# A nanobody against a DUF424 family protein

The target was a DUF424 family protein from a Candidatus Woesearchaeota archaeon.

Target sequence: MRCVRSKTSCKIIYIIKIYARLLSHTMMIVKIHKCPDGRKVIAVCDPDVLGKKFEKGELQLDLTTDFYKGEEKDKDELLAEIRKGSCNVNIAGKKSVAFFVESKIIEEDNIIEVDGVPHAQAVIIMDD

Starting nanobody, numbered sequentially along the chain: EVQLVESGGGLVQAGGSLRLSCVASGITLSTYYSAWYRQPPGNERDWVATISGTNPNYADSVKGRFTVSRDNAKNTLYLQMNSLEPEDTATYYCWDLDNKIWGQGTLVTVSS

Predicted complex (target, then binder):
């Protein structure tokens, strides 16, 4: 799995590490979008940010769209979906981003922050 | 009317370059996932490149030669194709995740 570097404050990284320790029963909102070639885009967000819009300067994180309107899944259900094949992930919220950091799918320097909400994107390449 | 319109295709010699455009009207291009596909003559449609936010990804066969980009102000997706090879001959289509629609396609022919 591979991630791209991003700019992230030390404060948001610290918050993400705290949430990583609390992940044992975290539910995330997961929407699976199928591409015509069979690849997937998986939108993942925290329940408490769904339906909100966040702005800071030129940055905008808009969770009011249908893109994020998925169903609750726990970490095992989400990992099972990711393991089915190569996908793009789009992640918003402290708990969801922390899960992907703890799972080693993204790195901390790949996270951006919009109005206190972490956001990350990555391409997951599966070798089978 | 909701549509994606590709343009910029044509006939080019091997080693040449073309820039394809995909203009969306009646909709806003997805900031989450927009992609180029191609259909070589007599073959199925294959993925070429994706842009998700500002993060591009490419099929191995085009990596290093093609560049995908998006201009949000013009609601346009671009594909810069350099060092073209005869195997790049295909009809090129754009596809948008939010609306799950295709463009009509633009033909690229690369002669040896």
């Amino acid at each position: 799995m591979r991630c791209v570097r991003s700019k992230t404050s030390c404060k948001i990284i610290y918050i993400i590490k705290i949430y990583a320790r609390l992940l044992s029963h975290t539910m995330m909102i997961v929407k699976i979008h199928k591409c015509p070639d069979g690849r997937k885009v998986i939108a993942v967000c925290d329940p408490d940010v769904l339906g909100k819009k966040f702005e800071k300067g030129e940055l905008q994180l808009d969770l009011t769209t249908d893109f994020y309107k998925g169903e609750e899944k726990d970490k095992d259900e989400l990992l099972a979906e990711i393991r089915k094949g190569s996908c793009n992930v789009n992640i918003a919220g402290k708990k969801s981003v922390a899960f992907f950091v703890e799972s080693k799918i993204i790195e901390e320097d790949n996270i951006i922050e919009v109005d206190g909400v972490p956001h990350a994107q990555a391409v997951i390449i599966m070798d089978d | 009317e909701v549509q994606l319109v590709e343009s910029g295709g044509g006939l080019v010699q091997a080693g040449g370059s073309l820039r394809l455009s995909c203009v969306a009207s009646g909709i806003t291009l997805s900031t989450y996932y927009s992609a180029w596909y191609r259909q070589p003559p007599g073959n199925e449609r294959d993925w070429v490149a994706t842009i998700s936010g500002t993060n591009p990804n490419y099929a191995d066969s085009v990596k290093g030669r093609f560049t995908v980009s998006r201009d949000n102000a013009k609601n346009t997706l671009y594909l810069q194709m350099n060092s073209l090879e005869p195997e790049d001959t295909a009809t090129y289509y754009c596809w948008d995740l939010d609306n799950k629609i295709w463009g009509q396609g633009t033909l690229v022919t690369v002669s040896s």

All structures and binding outcomes here are computed predictions, and none has been checked by experiment.

1. The first mutant was Y32M+L97K. In the binder's CDR1, Tyr32 hydrogen-bonded to the target's Thr65 and Asp62 backbone and lay against Phe67 and Tyr68. In CDR3, Leu97 touched the target's His33, Val41 and Phe67. Predicted affinity fell sharply from the start, and no reliable complex emerged. Methionine lacks tyrosine's hydroxyl, and lysine brings charge to a largely nonpolar patch, so either could have been responsible.

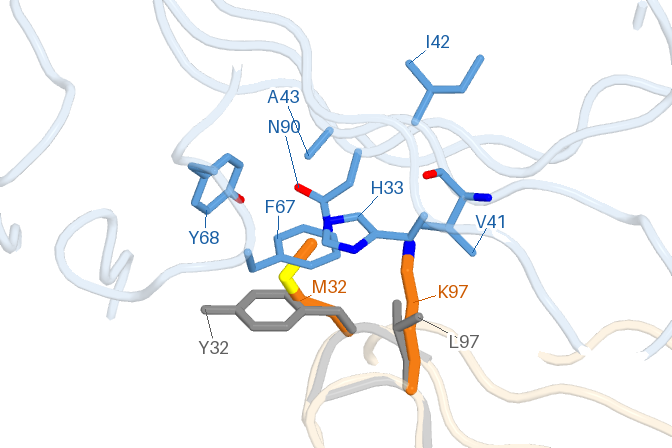
Y32M+L97K overlaid on the starting pose near target His33, Val41, Phe67 and Tyr68, with old side chains gray, new ones orange and target residues blue. In every panel, a dashed line is a polar contact in that particular model; the discussion ignores those that don't recur across predictions.

2. S52N changed a CDR2 serine that hydrogen-bonded to the target's Gln121. The mutation was predicted to weaken binding, and the binder's placement became uncertain. Asparagine can also form hydrogen bonds, so its greater size or different geometry may have been the difficulty.

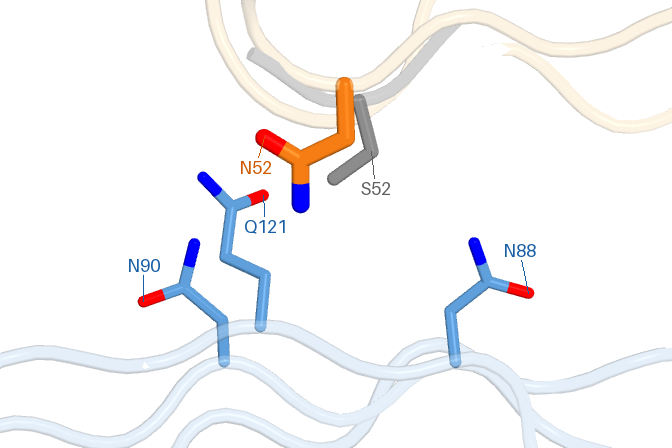
S52N overlaid on the starting pose beside target Asn88, Asn90 and Gln121.

3. Next came Y33S+L97T. Tyr33, in CDR1, rested on the target's Cys35, Val41 and Asn88, while Leu97 met Val41 too, along with His33 and Phe67. The predicted effect was strongly negative, with no dependable pose. Both replacements were smaller and more polar, and together they probably left the surface around Val41 poorly covered.

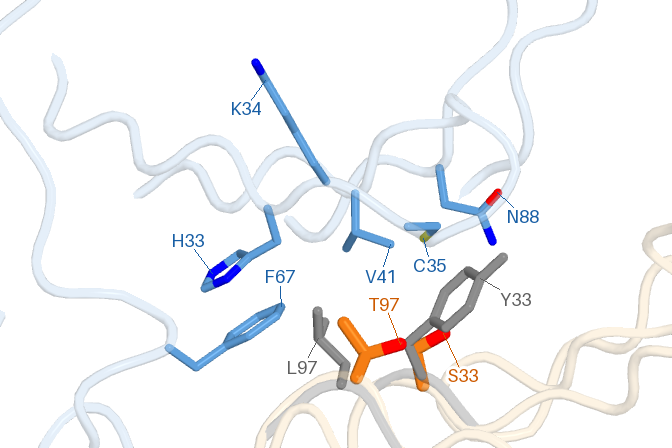
Y33S+L97T overlaid on the starting pose among target His33, Cys35, Val41, Phe67 and Asn88.

4. W95V replaced the CDR3 tryptophan lying against the target's Cys35 and Pro36. This mutant underperformed badly in silico and could not be placed with confidence. Valine is hydrophobic too, but it probably could not stand in for a broad ring against proline.

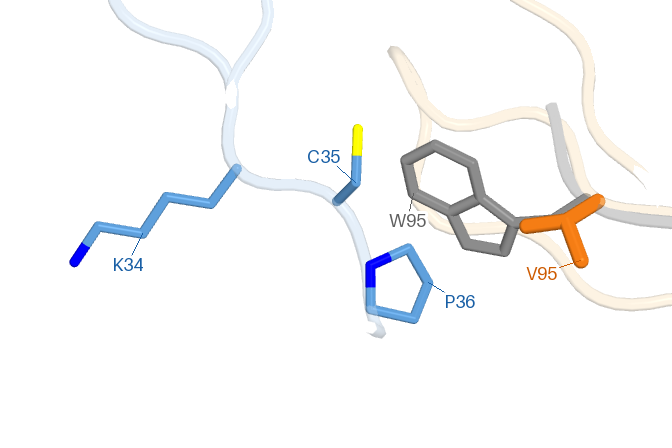
W95V overlaid on the starting pose next to target Lys34, Cys35 and Pro36.

5. N55D put a negative charge on a CDR2 residue that only grazed the target's Gln121. Predicted affinity was essentially unchanged, and the starting design was retained. Asp55 stayed just as peripheral, which may explain the tolerance, although the binder's framework residues Tyr37 and Trp47 stopped packing against the target's Pro36 and Asp37, respectively.

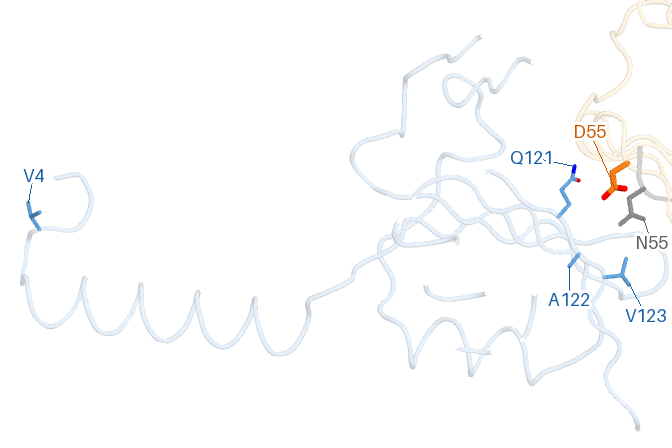
N55D near target Gln121, Ala122 and Val123.

6. Y32M+S52R altered both the tyrosine that met the target's Asp62, Thr65, Phe67 and Tyr68 and the serine bonded to its Gln121. The pair was predicted to impair binding severely, leaving no trustworthy pose. Arginine may have crowded the serine's site, but Y32M had already appeared in another poor mutant, and the blame could not be divided.

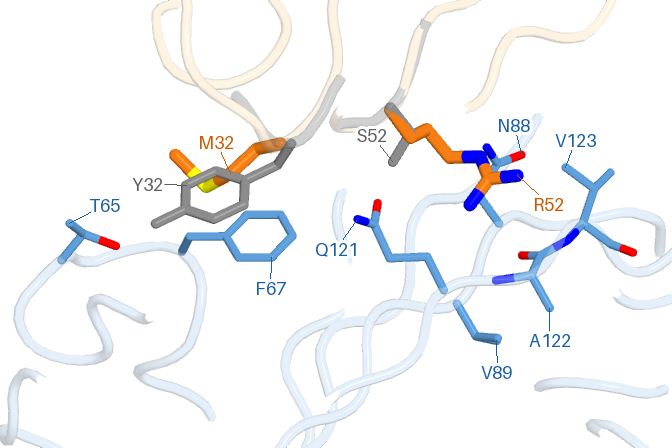
Y32M+S52R overlaid on the starting pose near target Thr65, Phe67, Asn88 and Gln121.

7. Y32N+N57L combined a different replacement for Tyr32, at the same target patch, with a mutation of CDR2's Asn57, which merely brushed the target's Val123. Predicted affinity rose substantially, making this the best design so far. Asn32 preserved the hydrogen bonds to Thr65 and the Asp62 backbone and sat against Thr65 and Phe67, while Leu57 spread over the target's Asn88, Gln121, Ala122 and Val123. The whole pose shifted: the binder's Tyr33 reached Phe67, Trp47 left Asp37 and met Val123, Ser52 bonded to Asn90, and Leu97 lost Val41. A compact polar residue and a new hydrophobic contact plausibly allowed a closer fit, though neither mutation was tested alone.

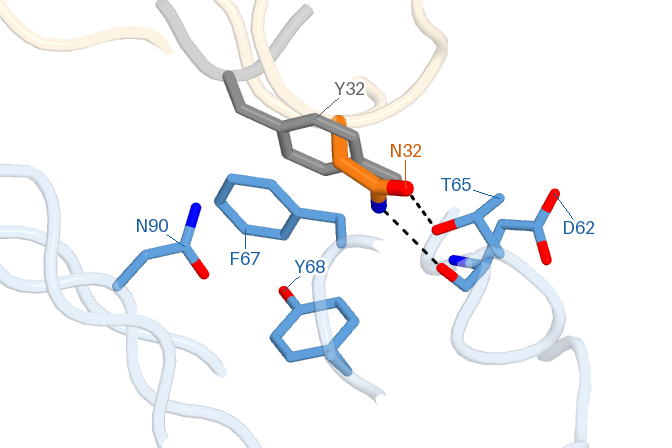
The Y32N mutation with target Asp62, Thr65, Phe67, Tyr68 and Asn90.

8. On that new background, W95L replaced the tryptophan, which now rested on the target's Pro36. The mutant underperformed the best design so far in silico. Leu95 lost Pro36 and hardly reached Cys35. Elsewhere the binder's Leu97 regained Val41 and Asp98 bonded to Thr65, but Tyr37 and Thr54 lost hydrogen bonds to Asp37 and the Gln60 backbone. As with valine, an aliphatic side chain seemed a poor substitute for the ring.

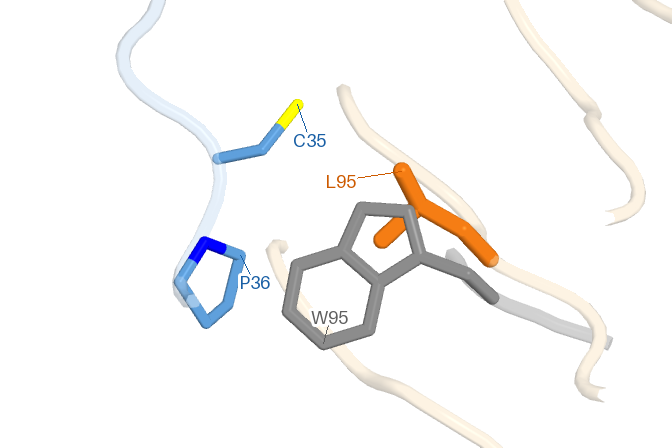
W95L beside target Cys35 and Pro36.

9. In N32R+S52T, the residues replaced were Asn32, bonded to the target's Thr65 and Asp62 backbone, and Ser52, bonded to Asn90. The predicted effect was large and negative. Thr52 kept the bond to Asn90, whereas Arg32 still touched Thr65 and Phe67 but lost the hydrogen bonds of that position. The binder's Tyr37 also lost its bond to Asp37. Arginine was the likelier culprit, though threonine's extra methyl could not be cleared.

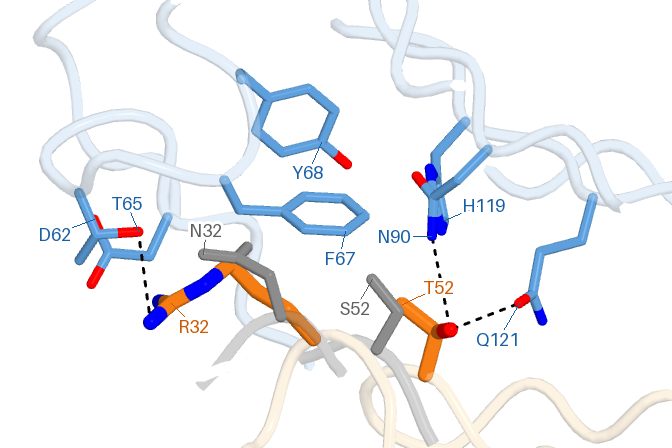
N32R+S52T among target Asp62, Thr65, Phe67, Asn90 and Gln121.

10. G53F+N55D changed CDR2, where Gly53 skimmed the target's Gln60. Since the shift, Asn55 had lain against Ile112 and His119, hydrogen-bonding to His119 and, through its own backbone, to Gln121. Predicted affinity dropped steeply. Phe53 touched Gln60, Leu61, Val114 and His119, but Asp55 kept only the backbone bond, and the binder's Thr54 lost a bond to the Gln60 backbone. The ring may have displaced the loop, or aspartate, harmless in the earlier pose, may have been unsuitable once position 55 was engaged.

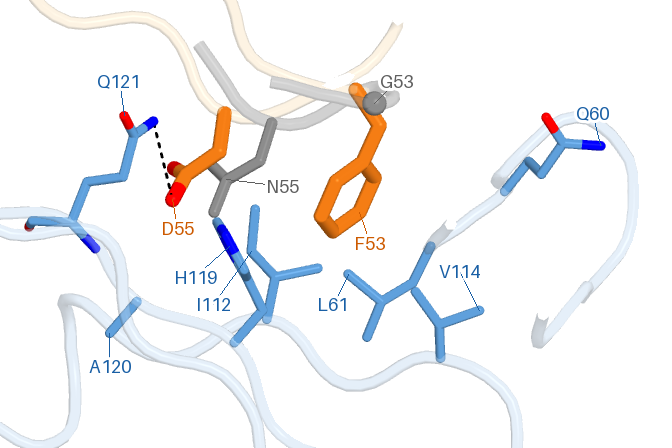
G53F+N55D with target Gln60, Leu61, Ile112, Val114, His119 and Gln121.

11. D98Q removed the charge from a CDR3 residue that had no persistent contact with the target. The predicted effect was neutral, and the mutation was not carried forward. Gln98 found no lasting partner either, so the interface presumably had little to gain or lose.

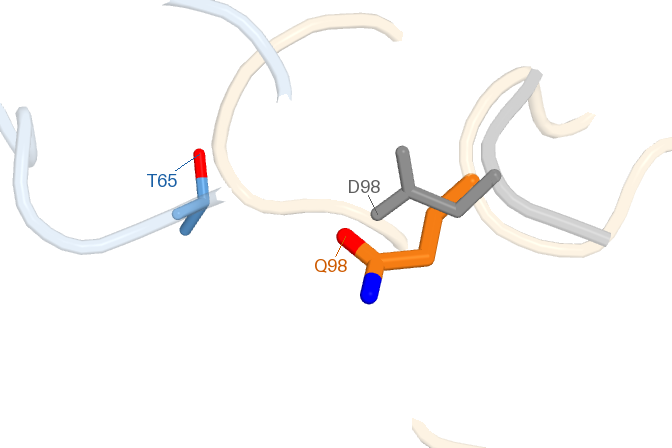
D98Q near target Thr65.

12. N32S shortened the residue that bonded to the target's Thr65 and Asp62 backbone and touched Phe67. It was predicted to strengthen binding and joined the best design so far. Ser32 maintained those interactions, and the neighboring binder residue Thr31 now lay against Asp62 and hydrogen-bonded to it. The smaller side chain probably let CDR1 settle closer without giving up its polar contacts.

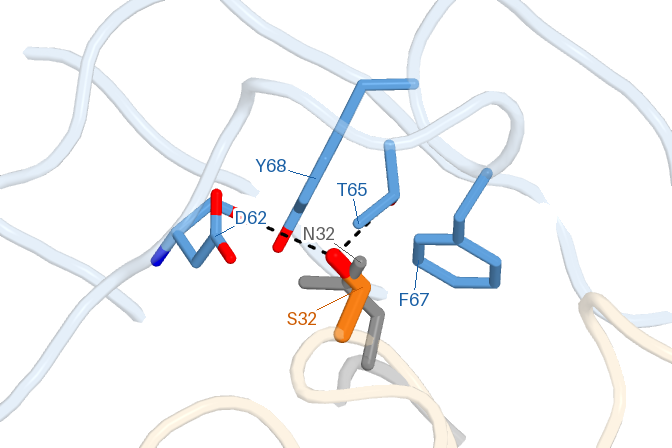
N32S with target Asp62, Thr65, Phe67 and Tyr68.

13. L97V trimmed the CDR3 leucine that sat against the target's His33 and Phe67. This mutant outperformed the best design so far in silico and took its place. Val97 kept the same partners, while the binder's Asp98 gained a hydrogen bond to Thr65. A shorter side chain that remained nonpolar may have allowed the loop to approach the target.

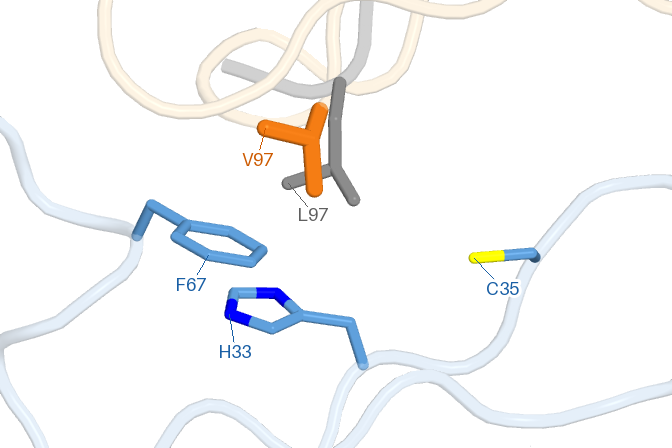
L97V beside target His33, Cys35 and Phe67.

14. S32E+Y33E placed adjacent acids in CDR1. Ser32 had bonded to the target's Thr65 and Asp62 backbone and touched Phe67 and Tyr68, while Tyr33 covered Val41 and Phe67. The pair was predicted to weaken binding greatly, and no convincing complex formed. Charge against that nonpolar surface, close to the acidic Asp62 and Asp66, was probably costly, though the separate effects were unknown.

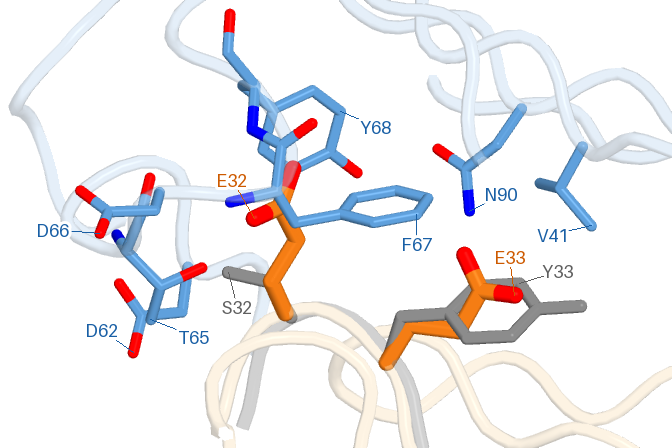
S32E+Y33E overlaid on the preceding best pose near target Val41, Asp62, Thr65, Asp66 and Phe67.

15. T54N replaced a CDR2 threonine that lay on the target's Leu59 and Gln60 and bonded to the Gln60 backbone through both side chain and main chain. Predicted affinity fell. Asn54 kept Leu59 and a bond to the Gln60 backbone, but lost the main-chain pairing and the packing on Gln60. The binder's Asn55 switched its bond from the side chain of His119 to its backbone, and CDR1 lost some packing on Asp62 and Tyr68. Threonine's branched shape, which favors extended backbones, may have kept the loop aligned.

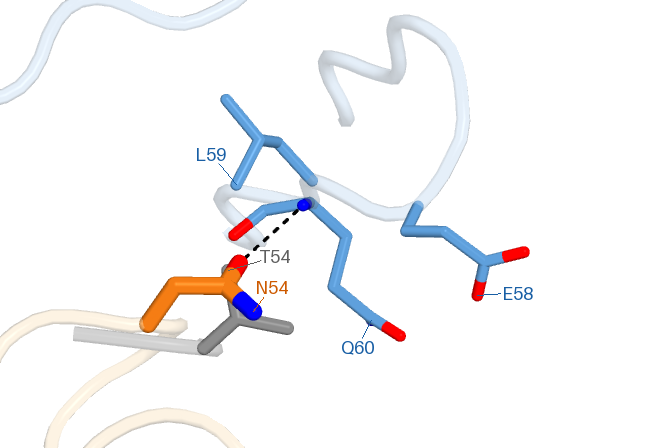
T54N alongside target Glu58, Leu59 and Gln60.

16. P56N+L57F changed CDR2's Pro56, which only just reached the target's Gln121, and Leu57, which covered Gln121 and Ala122. The mutations were predicted to impair binding markedly. Asn56 made no stable contact, Phe57 retained only Gln121, and the neighboring Asn55 lost its packing on His119 and its backbone bond to Gln121. Losing proline's rigidity, adding a bulky ring, or both may have unsettled the loop.

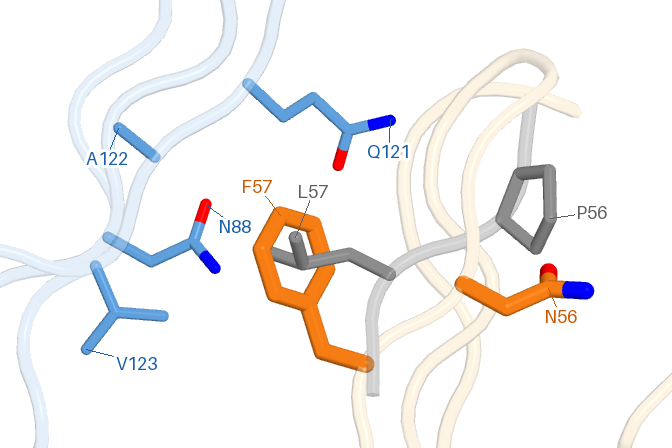
P56N+L57F near target Asn88, Gln121, Ala122 and Val123.

17. V97E introduced an acid where the binder's valine touched the target's His33 and Phe67. The predicted effect was strongly negative. Glu97 kept those partners and even hydrogen-bonded to His33, but the binder's Asp98 lost its bond to Thr65 and Tyr37 came away from Pro36. The new bond apparently could not pay for placing a longer, charged side chain against Phe67.

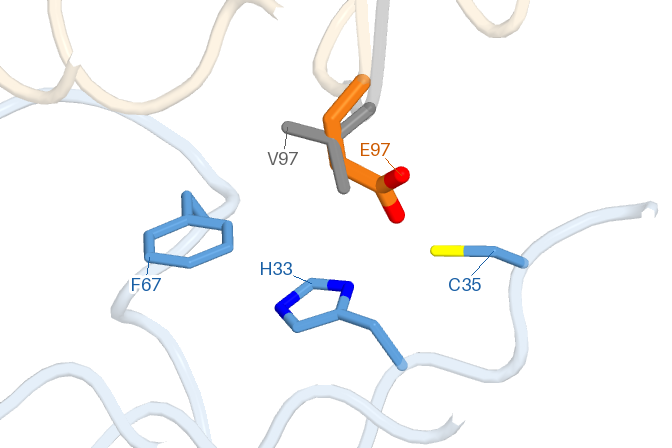
V97E with target His33, Cys35 and Phe67.

The best design overall was mutant 13, carrying Y32S+N57L+L97V. It far outperformed the start in silico, and its interface was predicted with confidence.

Final sequence: EVQLVESGGGLVQAGGSLRLSCVASGITLSTSYSAWYRQPPGNERDWVATISGTNPLYADSVKGRFTVSRDNAKNTLYLQMNSLEPEDTATYYCWDVDNKIWGQGTLVTVSS

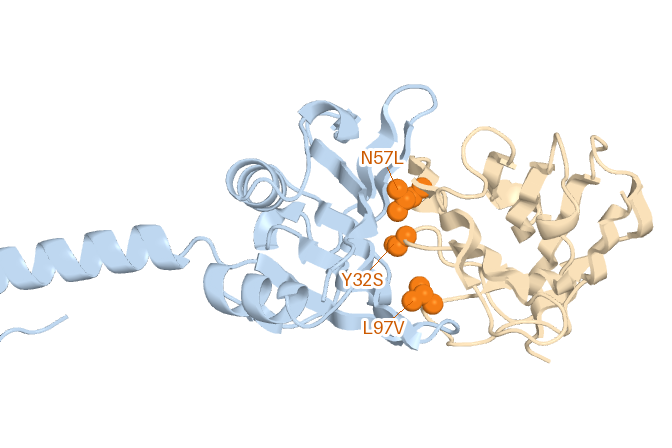
The final complex, with the target pale blue, the binder pale orange and side chains that differ from the start as orange spheres.

For this target, the predictions favored compact side chains around Phe67. Binder position 32 did best with a small polar residue, serine above asparagine, bonding to the target's Thr65 and Asp62 backbone. Position 97 did best with a small hydrophobic one, valine above leucine, against His33 and Phe67. Aromatic residues covered the adjoining surface: the binder's Tyr33 lay on Val41 and Phe67, and Trp95 lay on Pro36, supported by framework Tyr37 and Trp102.

In CDR2, the predictions favored a small Ser52 bonding to the target's Asn90, and Thr54 pairing with the Gln60 backbone. The best design also had Asn55 at His119 and a nonpolar Leu57 on Gln121 and Ala122, though the evidence for these came from paired mutations.

The predictions argued against charge at binder position 97, aliphatic replacements for Trp95, and asparagine at 52 or 54. Less certainly, since they were tried only in pairs, they disfavored long flexible or charged residues at 32, loss of the ring at 33, phenylalanine at 53 or 57, and replacement of Pro56. An added contact was not enough when the neighboring residues lost theirs.